# An antibody Fv against a Pseudarthrobacter Hpt domain-containing protein

The binder covers a largely helical surface of an Hpt domain-containing protein from Pseudarthrobacter, where exposed hydrophobic side chains lie among acidic and basic ones. Every structure and outcome here is a prediction, and none rests on a binding measurement.

Target sequence: MIDGVNPQVIQDLGRELNSPHAALRFLTDFLAMLPQRFTRIQSAVAAQDSEDAMDAVLSLKITAAMTGASETEAGCLALQASIKNEDFAVAQIQTRQLGDIVARLNQAAQPFSRAQGSFGPCAERR

Starting binder, the first lead: VH: EVQLVESGGGLVQPGGSLRLSCAASGFTISKYSIHWVRQAPGKGLEWVGAIKPEEGRINYADSVKGRFTISADTSKNTAYLQMNSLRAEDTAVYYCARGFDLMTIGYLRYWGQGTLVTVSS VL: DIQMTQSPSSLSASVGDRVTITCRASQVRIHIQAWYQQKPGKAPKLLIYATDDLKSGVPSRFSGSGSGTDFTLTISSLQPEDFATYYCQQLIGYILTFGQGTKVEIK

Folding the sequences together gives this model.
Amino acid sequence: MIDGVNPQVIQDLGRELNSPHAALRFLTDFLAMLPQRFTRIQSAVAAQDSEDAMDAVLSLKITAAMTGASETEAGCLALQASIKNEDFAVAQIQTRQLGDIVARLNQAAQPFSRAQGSFGPCAERR
Amino acid sequence: EVQLVESGGGLVQPGGSLRLSCAASGFTISKYSIHWVRQAPGKGLEWVGAIKPEEGRINYADSVKGRFTISADTSKNTAYLQMNSLRAEDTAVYYCARGFDLMTIGYLRYWGQGTLVTVSS
Amino acid sequence: DIQMTQSPSSLSASVGDRVTITCRASQVRIHIQAWYQQKPGKAPKLLIYATDDLKSGVPSRFSGSGSGTDFTLTISSLQPEDFATYYCQQLIGYILTFGQGTKVEIK
Repeated sequence: MIDGVNPQVIQDLGRELNSPHAALRFLTDFLAMLPQRFTRIQSAVAAQDSEDAMDAVLSLKITAAMTGASETEAGCLALQASIKNEDFAVAQIQTRQLGDIVARLNQAAQPFSRAQGSFGPCAERR
Repeated sequence: EVQLVESGGGLVQPGGSLRLSCAASGFTISKYSIHWVRQAPGKGLEWVGAIKPEEGRINYADSVKGRFTISADTSKNTAYLQMNSLRAEDTAVYYCARGFDLMTIGYLRYWGQGTLVTVSS
Repeated sequence: DIQMTQSPSSLSASVGDRVTITCRASQVRIHIQAWYQQKPGKAPKLLIYATDDLKSGVPSRFSGSGSGTDFTLTISSLQPEDFATYYCQQLIGYILTFGQGTKVEIK
């Protein structure tokens, strides 16, 4: 169990995909990409690049929604609205708030990520 | 400028094989998802599958699983769709498309022009 | 099964009309929806992503809305260049699904 991830959403994703393993892999990928996705958001908002910032925030929001990371999703939704309005002063504040959410989720996921880290892309092909 | 160019379409008999290429320019394909989408004559869009080369992740639609193989050659900045055991219902224009970002999210921002595959006796 | 159902499958309208196209997802997909425009003989173009965000360069007469399983594309004042087929799309995990399309014909 990972604080900040609703396990029912992962179970529903597994049912929708007809594969619990595919859903678990998606969750693993989401957690592994979390730092990179946040860093991209931070950079794009700092640059006030509306298209890049929108692309970056949607990448995190959509994957958070699919994994049941509700706080992360909500933070992205708020940020999406500010980017759409080109309110980058507010967006910078919201990015810091999202950073705290992402940091807590990343910390909560460490036991899960460590347990999953023995499988790499090469092992997947076997 | 981001561009995708499909090639390799043509006429092929049922049960035959064909390989499509998607040559990319203006970006490095290893860092993005590359999607294949097909459109049968007079019909709608159907997603075929996608590859994220850096992660080695490949996904297929159920309709082609086991018959089609997606791959990439990052040194040529090119993705491929190997189609085997072709059927008449595989007749379509095949597009390649790139997603929005490095992390494989499927809003298809960039599209190639398409290449026609005809499966007929 | 993962499906999106569009309605209508085709429509005829006059220049200046308001046109509405509906898309229903078979499952709840909040915040995961896009619209594409395709003209004959051309590749599709992304119009709207994330339900209601216009892609840069898309005319403001296009708008998107929706929540839950029901999503709408609206053209507020139809222009001759809007003759096209429109597709909705969703993402579930790594799997994309398109609606069957809506052909818009100008009278």

H: and L: mark the binder's heavy and light chains, and unprefixed residues belong to the target. Numbering runs sequentially along each chain, without an antibody numbering scheme. Each mutant is made from the current lead and compared with it.

## H:Arg57→Ser/H:Ile105→Leu/L:Leu91→Thr/L:Ile92→Pro

The modelled interface deteriorates sharply, and no reliable binding mode emerges. In the lead, H:Arg57 pairs with Asp29, H:Ile105 rests on Ser59, L:Leu91 on Met66 and L:Ile92 on Glu16. Serine cannot form that salt bridge and proline may distort CDR-L3, but the effects cannot be separated.

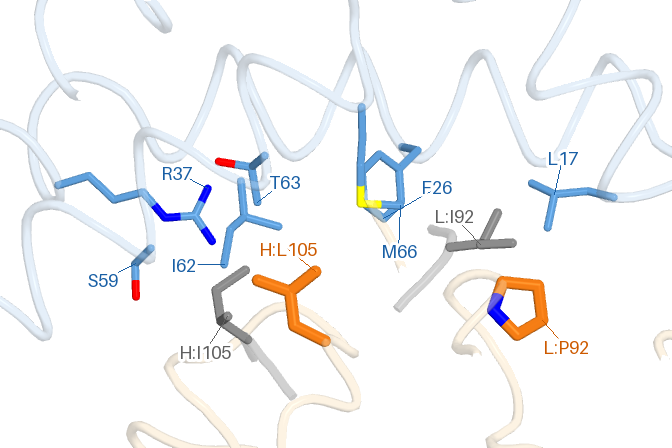
H:Ile105→Leu and L:Ile92→Pro with Leu17, Phe26, Ser59 and Ile62, showing old side chains in gray, new ones in orange and target residues in blue. In every panel, a dashed line is a polar contact in that particular model; the text goes by what most predictions agree on, which may be fewer bonds.

## H:Phe100→His/H:Asp101→Asn

This pair makes the modelled interface deteriorate, and the pose shifts. In CDR-H3, histidine keeps the phenylalanine's contact with Asp55 and adds a hydrogen bond to its backbone. Neutral asparagine, however, gives up the aspartate's salt bridge with Arg40 and hydrogen bond to Ser59, apparently without enough in return.

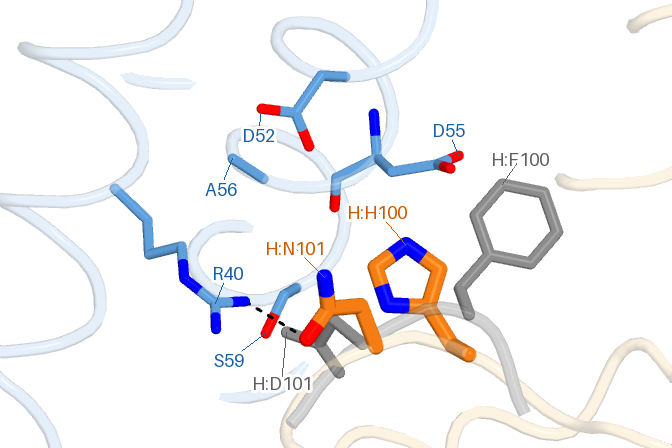
H:Phe100→His and H:Asp101→Asn with Arg40, Asp55 and Ser59.

## H:Asp101→Glu/L:Gly93→Glu

A large deterioration leaves the modelled interface without a dependable pose. Glutamate keeps the charge that faces Arg40 but lengthens its reach. In CDR-L3, it puts an acid where glycine only brushes the hydrophobic Leu13, Phe26 and Met66. Either could be responsible.

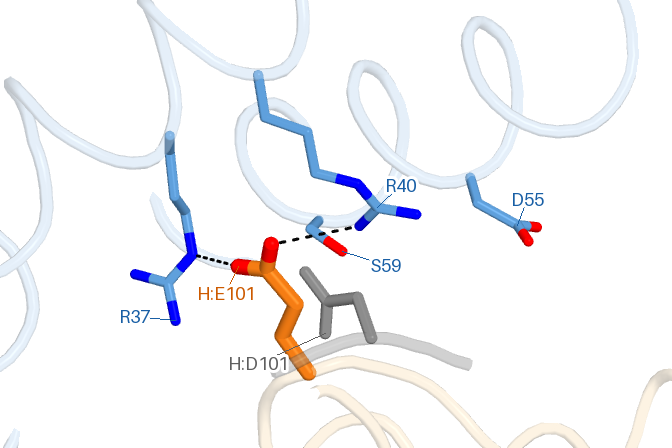
H:Asp101→Glu with Arg37, Arg40, Asp55 and Ser59.

## L:Asp53→Glu/L:Ser56→Gly

The modelled interface is essentially unchanged in quality, so the lead stays. In CDR-L2, glutamate preserves the hydrogen bond to Gln80 and salt bridge with Lys84, suggesting that either acid fits. Glycine loses only a faint touch on Glu51. Elsewhere, H:Arg57 parts from Asp29.

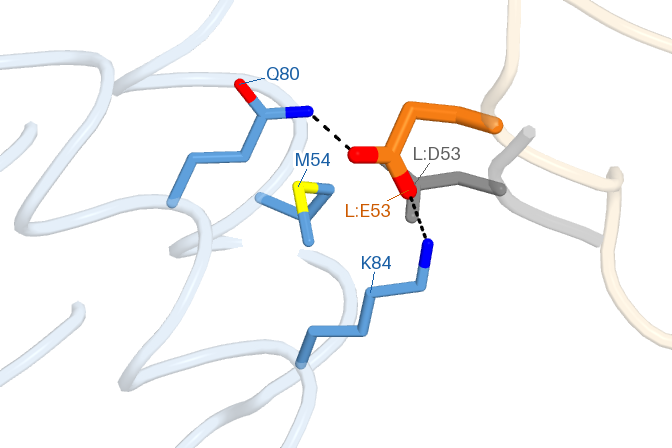
L:Asp53→Glu with Gln80 and Lys84.

## H:Met103→Leu/L:Thr51→Val/L:Leu91→Pro/L:Gly93→Leu

Here the modelled interface deteriorates and the binder moves. H:Leu103 loses methionine's hold on Met33 and Arg37, and L:Pro91 loses Met66, while position L:51 stays out of contact. L:Leu93 reaches Leu17 and Phe26, but L:Tyr94 comes away from Phe26, so the new packing may simply displace the old.

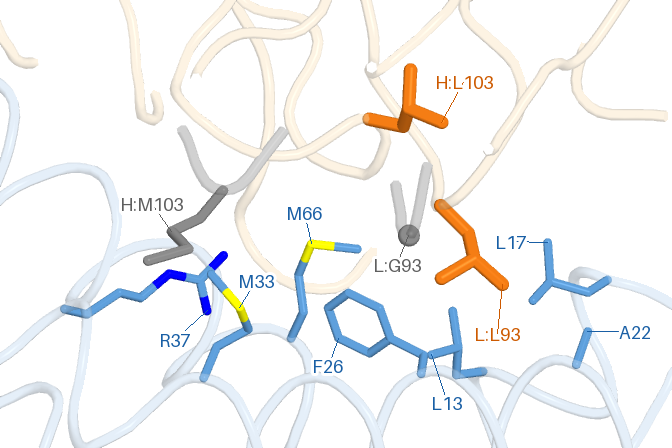
L:Gly93→Leu and H:Met103→Leu with Leu17, Phe26, Met33 and Arg37.

## H:Glu55→Tyr/H:Tyr107→His/H:Arg109→Asn/L:Ile92→Phe

The result is a deterioration of the modelled interface, with a shifted pose. H:Tyr55 covers Met33, Pro121 and Ala123, where glutamate made little contact, and L:Phe92 still meets Glu16. These probably fail to offset the CDR-H3 losses: histidine scarcely reaches Ile62, and asparagine drops the salt bridge with Glu51.

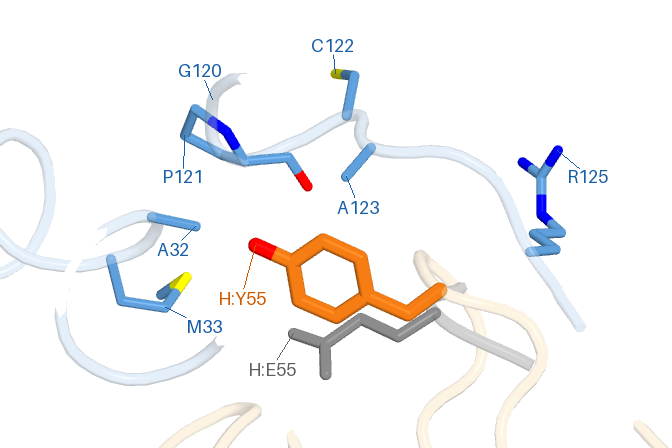
H:Glu55→Tyr with Met33, Pro121 and Ala123.

## H:Glu55→Arg/H:Asp101→Phe/L:Ile32→Leu/L:Gly93→Arg

The modelled interface deteriorates so far that the binder cannot be placed with confidence. Phenylalanine removes the polar links to Arg40 and Ser59, and leucine reshapes the CDR-L1 contact with Ile62 and Met66. The arginines add bulk and charge at lightly engaged positions. No single cause stands out.

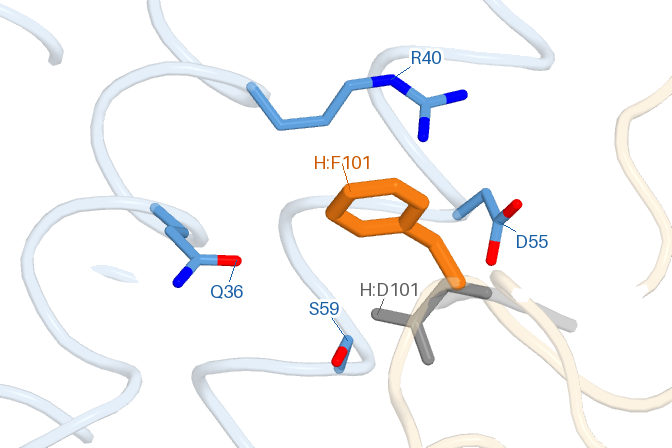
H:Asp101→Phe with Arg40, Asp55 and Ser59.

## H:Phe100→Leu/L:Tyr94→Arg

With these replacements the modelled interface deteriorates severely, and its pose is uncertain. In the lead, H:Phe100 lies against Asp55, while L:Tyr94 touches Phe26 and hydrogen-bonds to Asp29. Arginine could in principle pair with Asp29, but the flat aromatic surfaces may matter more.

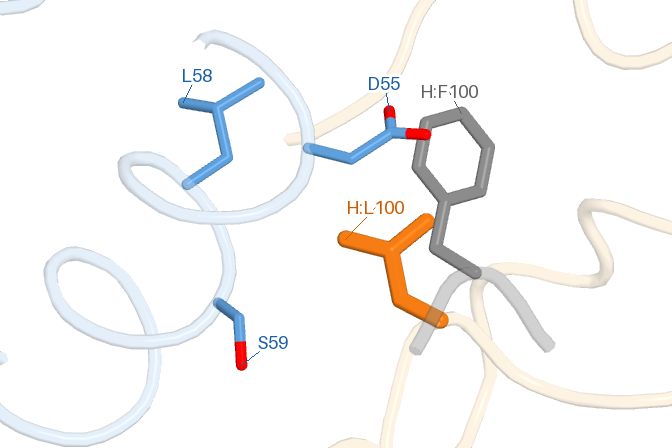
H:Phe100→Leu with Asp55, Leu58 and Ser59.

## H:Lys52→Tyr/H:Asp101→Leu/H:Tyr107→Phe/L:Ile95→Leu

The modelled interface improves, and this mutant becomes the current lead. In a shifted pose, H:Leu101 trades the links to Arg40 and Ser59 for packing against Asp55 and Leu58, which also ends a like-charge approach to Asp55. H:Phe107 keeps Ile62, L:Leu95 firms up a marginal contact with Leu17, and H:Tyr52, like the lysine, has no steady partner. H:Glu55 gains a salt bridge with Arg37. The credit belongs to the set.

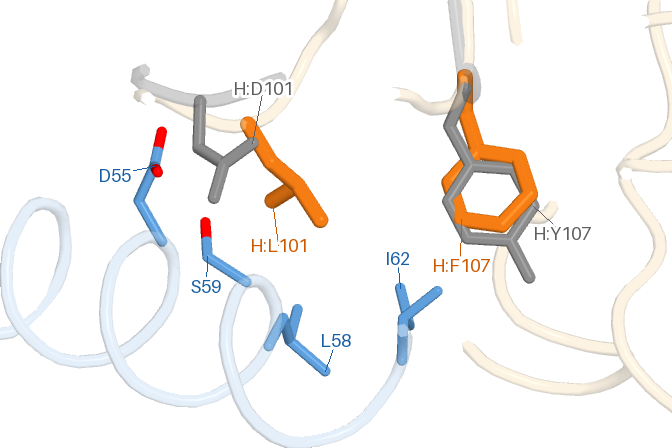
H:Asp101→Leu and H:Tyr107→Phe with Asp55, Leu58 and Ile62, the old binder laid onto the new pose.

## H:Leu101→Asp/L:Ile32→Ala

An improvement in the modelled interface makes this the current lead. Aspartate exchanges leucine's packing for renewed links to Arg40 and Ser59. Alanine still touches Ile62, and its small size may let the light chain settle closer, since L:His31 now meets Met66 and L:Ala50 meets Leu58. Leucine therefore need not have driven the previous gain.

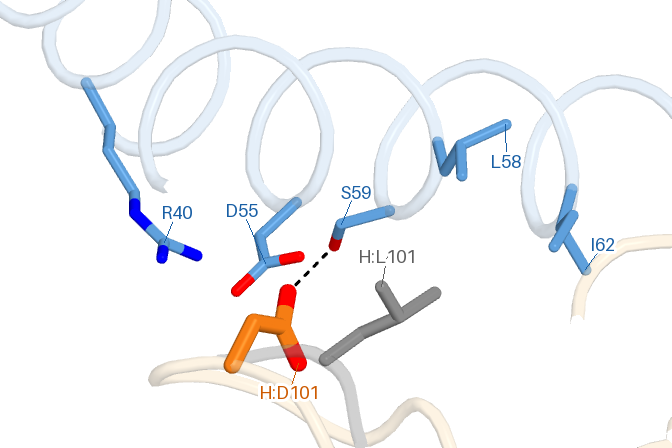
H:Leu101→Asp with Arg40, Asp55, Leu58 and Ser59.

## H:Gly56→Ser/L:Gly93→Glu

The modelled interface deteriorates greatly. H:Ser56, in CDR-H2, adds only a glancing contact with Cys122. L:Glu93 presses against Phe26, while its neighbours L:Leu91 and L:Tyr94 lose Met66 and Phe26 respectively. Both mutants carrying this glutamate fare badly, which suggests that it disrupts the hydrophobic patch.

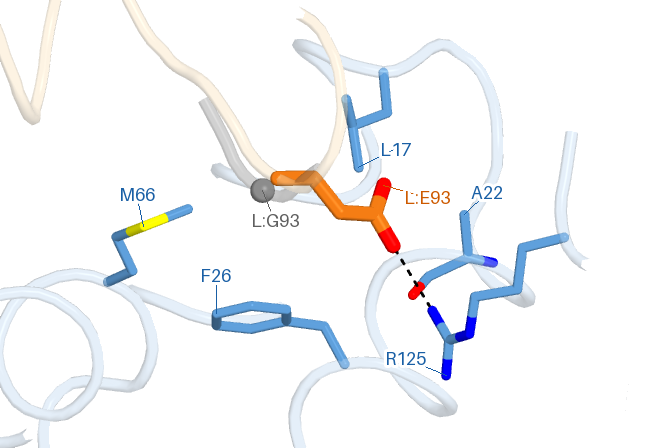
L:Gly93→Glu with Leu17, Phe26 and Met66.

## L:Tyr49→Phe/L:Ile92→Pro

No trustworthy pose survives as the modelled interface deteriorates steeply. In the lead, the framework residue L:Tyr49 covers Met54 and Leu58, and L:Ile92 touches Leu17. Phenylalanine removes only a hydroxyl, so proline, with its constrained backbone, is the likelier cause, though it is never tested alone.

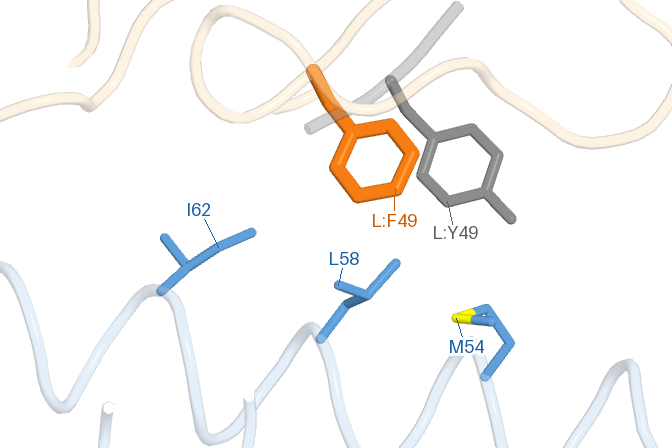
L:Tyr49→Phe with Met54, Leu58 and Ile62.

## H:Ile105→Tyr/H:Phe107→Arg

This time the modelled interface improves, and both replacements enter the current lead. Previously, both positions touched Ile62, with isoleucine also meeting Ser59. Now tyrosine covers Ile62, while arginine forms a salt bridge with Asp55 and a hydrogen bond to its backbone. This division of labour plausibly suits a hydrophobic spot beside an acidic one. As the pose shifts, H:Tyr32 engages Asp52, the H:Lys31 backbone bonds to Arg40, and H:Arg57 leaves the like-charged Arg25.

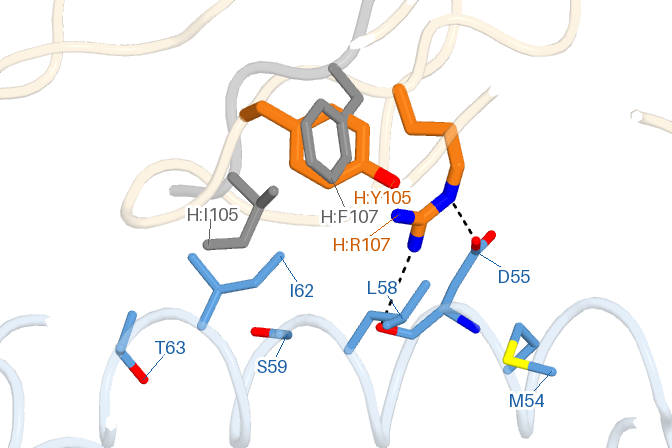
H:Ile105→Tyr and H:Phe107→Arg with Asp55, Ser59 and Ile62.

## H:Phe100→Tyr/H:Tyr105→Asn/L:Arg29→Lys/L:Tyr49→His

The modelled interface suffers a large deterioration. H:Tyr100 retains the ring's contacts with Arg40, Asp55 and Ala56, and adds Ser59. However, H:Asn105 abandons Ile62, L:His49 keeps Leu58 but loses Met54, and L:Lys29 drops a slight contact with Glu16. Reduced hydrophobic cover is a likely contributor, alongside a broken salt bridge between H:Arg98 and Glu51.

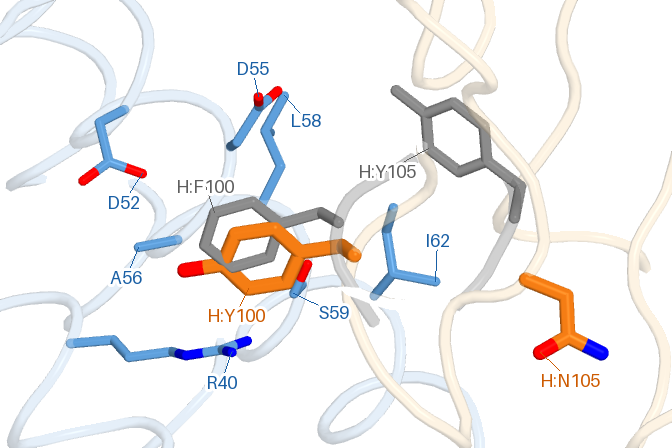
H:Phe100→Tyr and H:Tyr105→Asn with Arg40, Asp55, Ser59 and Ile62.

## H:Tyr32→Arg/L:Tyr49→Ile/L:Ala50→Leu/L:Tyr94→Phe

This combination yields a drastically deteriorated modelled interface and no settled pose. It removes the tyrosines that hydrogen-bond to Asp52 and Asp29, along with the ring over Met54 and Leu58. Leucine may also crowd Leu58, which alanine already touches. Their individual costs are unknown.

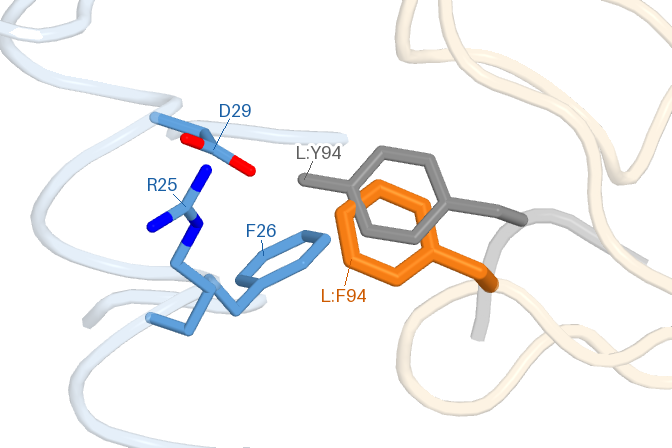
L:Tyr94→Phe with Arg25, Phe26 and Asp29.

## H:Tyr32→His/L:Gly93→Ser

Relative to the lead, the modelled interface deteriorates. In CDR-H1, the shorter histidine loses tyrosine's hydrogen bond and packing with Asp52 and merely grazes Arg40. Serine reaches Leu17, where glycine only skimmed Phe26, but that appears insufficient compensation.

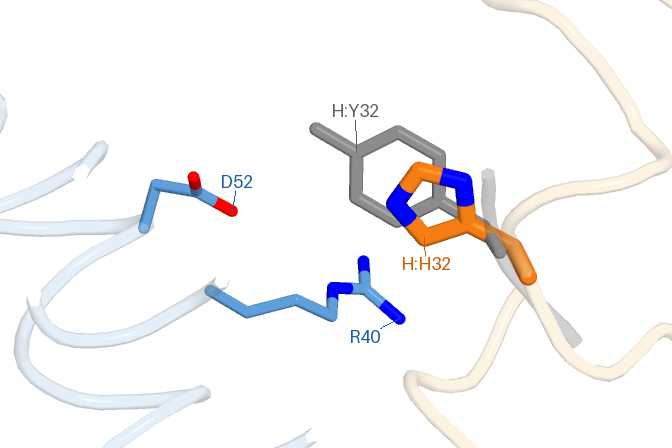
H:Tyr32→His with Arg40 and Asp52.

## H:Arg107→Ser/H:Tyr110→Phe

The modelled interface deteriorates heavily, leaving the binder's position unresolved. Serine lacks the charge and reach with which arginine holds Asp55, and phenylalanine lacks the hydroxyl for hydrogen bonding to Glu51. Together they probably leave this acidic patch short of partners.

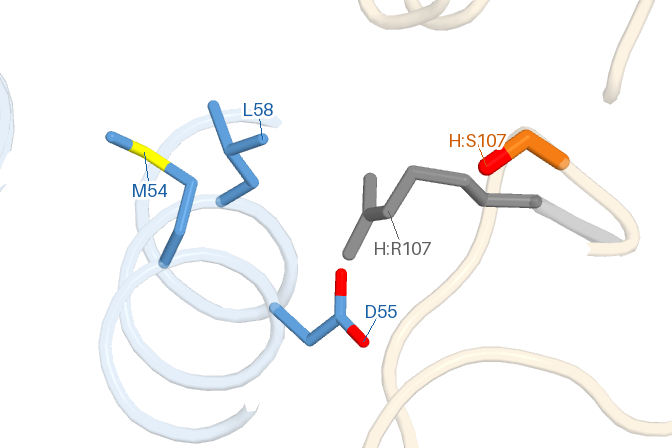
H:Arg107→Ser with Met54, Asp55 and Leu58, the mutant laid onto the lead's pose.

## The final design

The best design is the H:Ile105→Tyr/H:Phe107→Arg mutant, which also carries H:Lys52→Tyr/L:Ile32→Ala/L:Ile95→Leu from earlier leads. Its modelled interface is confidently predicted and greatly improved over the start.

Final sequence: VH: EVQLVESGGGLVQPGGSLRLSCAASGFTISKYSIHWVRQAPGKGLEWVGAIYPEEGRINYADSVKGRFTISADTSKNTAYLQMNSLRAEDTAVYYCARGFDLMTYGRLRYWGQGTLVTVSS VL: DIQMTQSPSSLSASVGDRVTITCRASQVRIHAQAWYQQKPGKAPKLLIYATDDLKSGVPSRFSGSGSGTDFTLTISSLQPEDFATYYCQQLIGYLLTFGQGTKVEIK

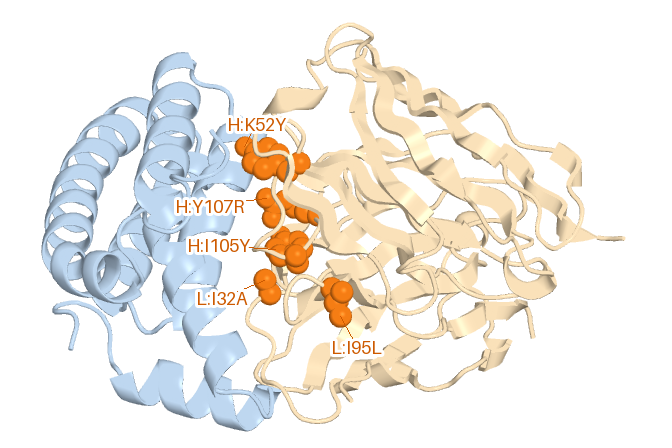
The whole final complex, with the target pale blue, the binder pale orange and side chains that differ from the start as orange spheres.

## What this target wants from a binder

The predictions favor arginines and hydrogen-bond donors over the acidic patch: H:Arg107 and H:Arg109 at Asp55, H:Arg98 and H:Tyr110 at Glu51, and H:Tyr32 at Asp52. Asp29 similarly takes H:Arg57 and L:Tyr94. Acids suit the basic sites, with aspartate or glutamate at L:53 facing Lys84, and H:Asp101 pairing with Arg37 in the final model. Leucine at H:101 is also tolerated.

For packing, the predictions favor H:Phe100 against Arg40 and Asp55, H:Met103 against Phe30 and Met33, and L:Tyr94 against Phe26. Large rings pair with small side chains nearby: H:Tyr105 and L:Ala32 at Ile62, and L:Tyr49 and L:Ala50 at Leu58.

They disfavor proline at L:91 or L:92, replacing L:Gly93 (especially with glutamate), and losing the tyrosines at H:32, L:49 or L:94. Because every mutant combines replacements, these preferences for single positions remain inferences.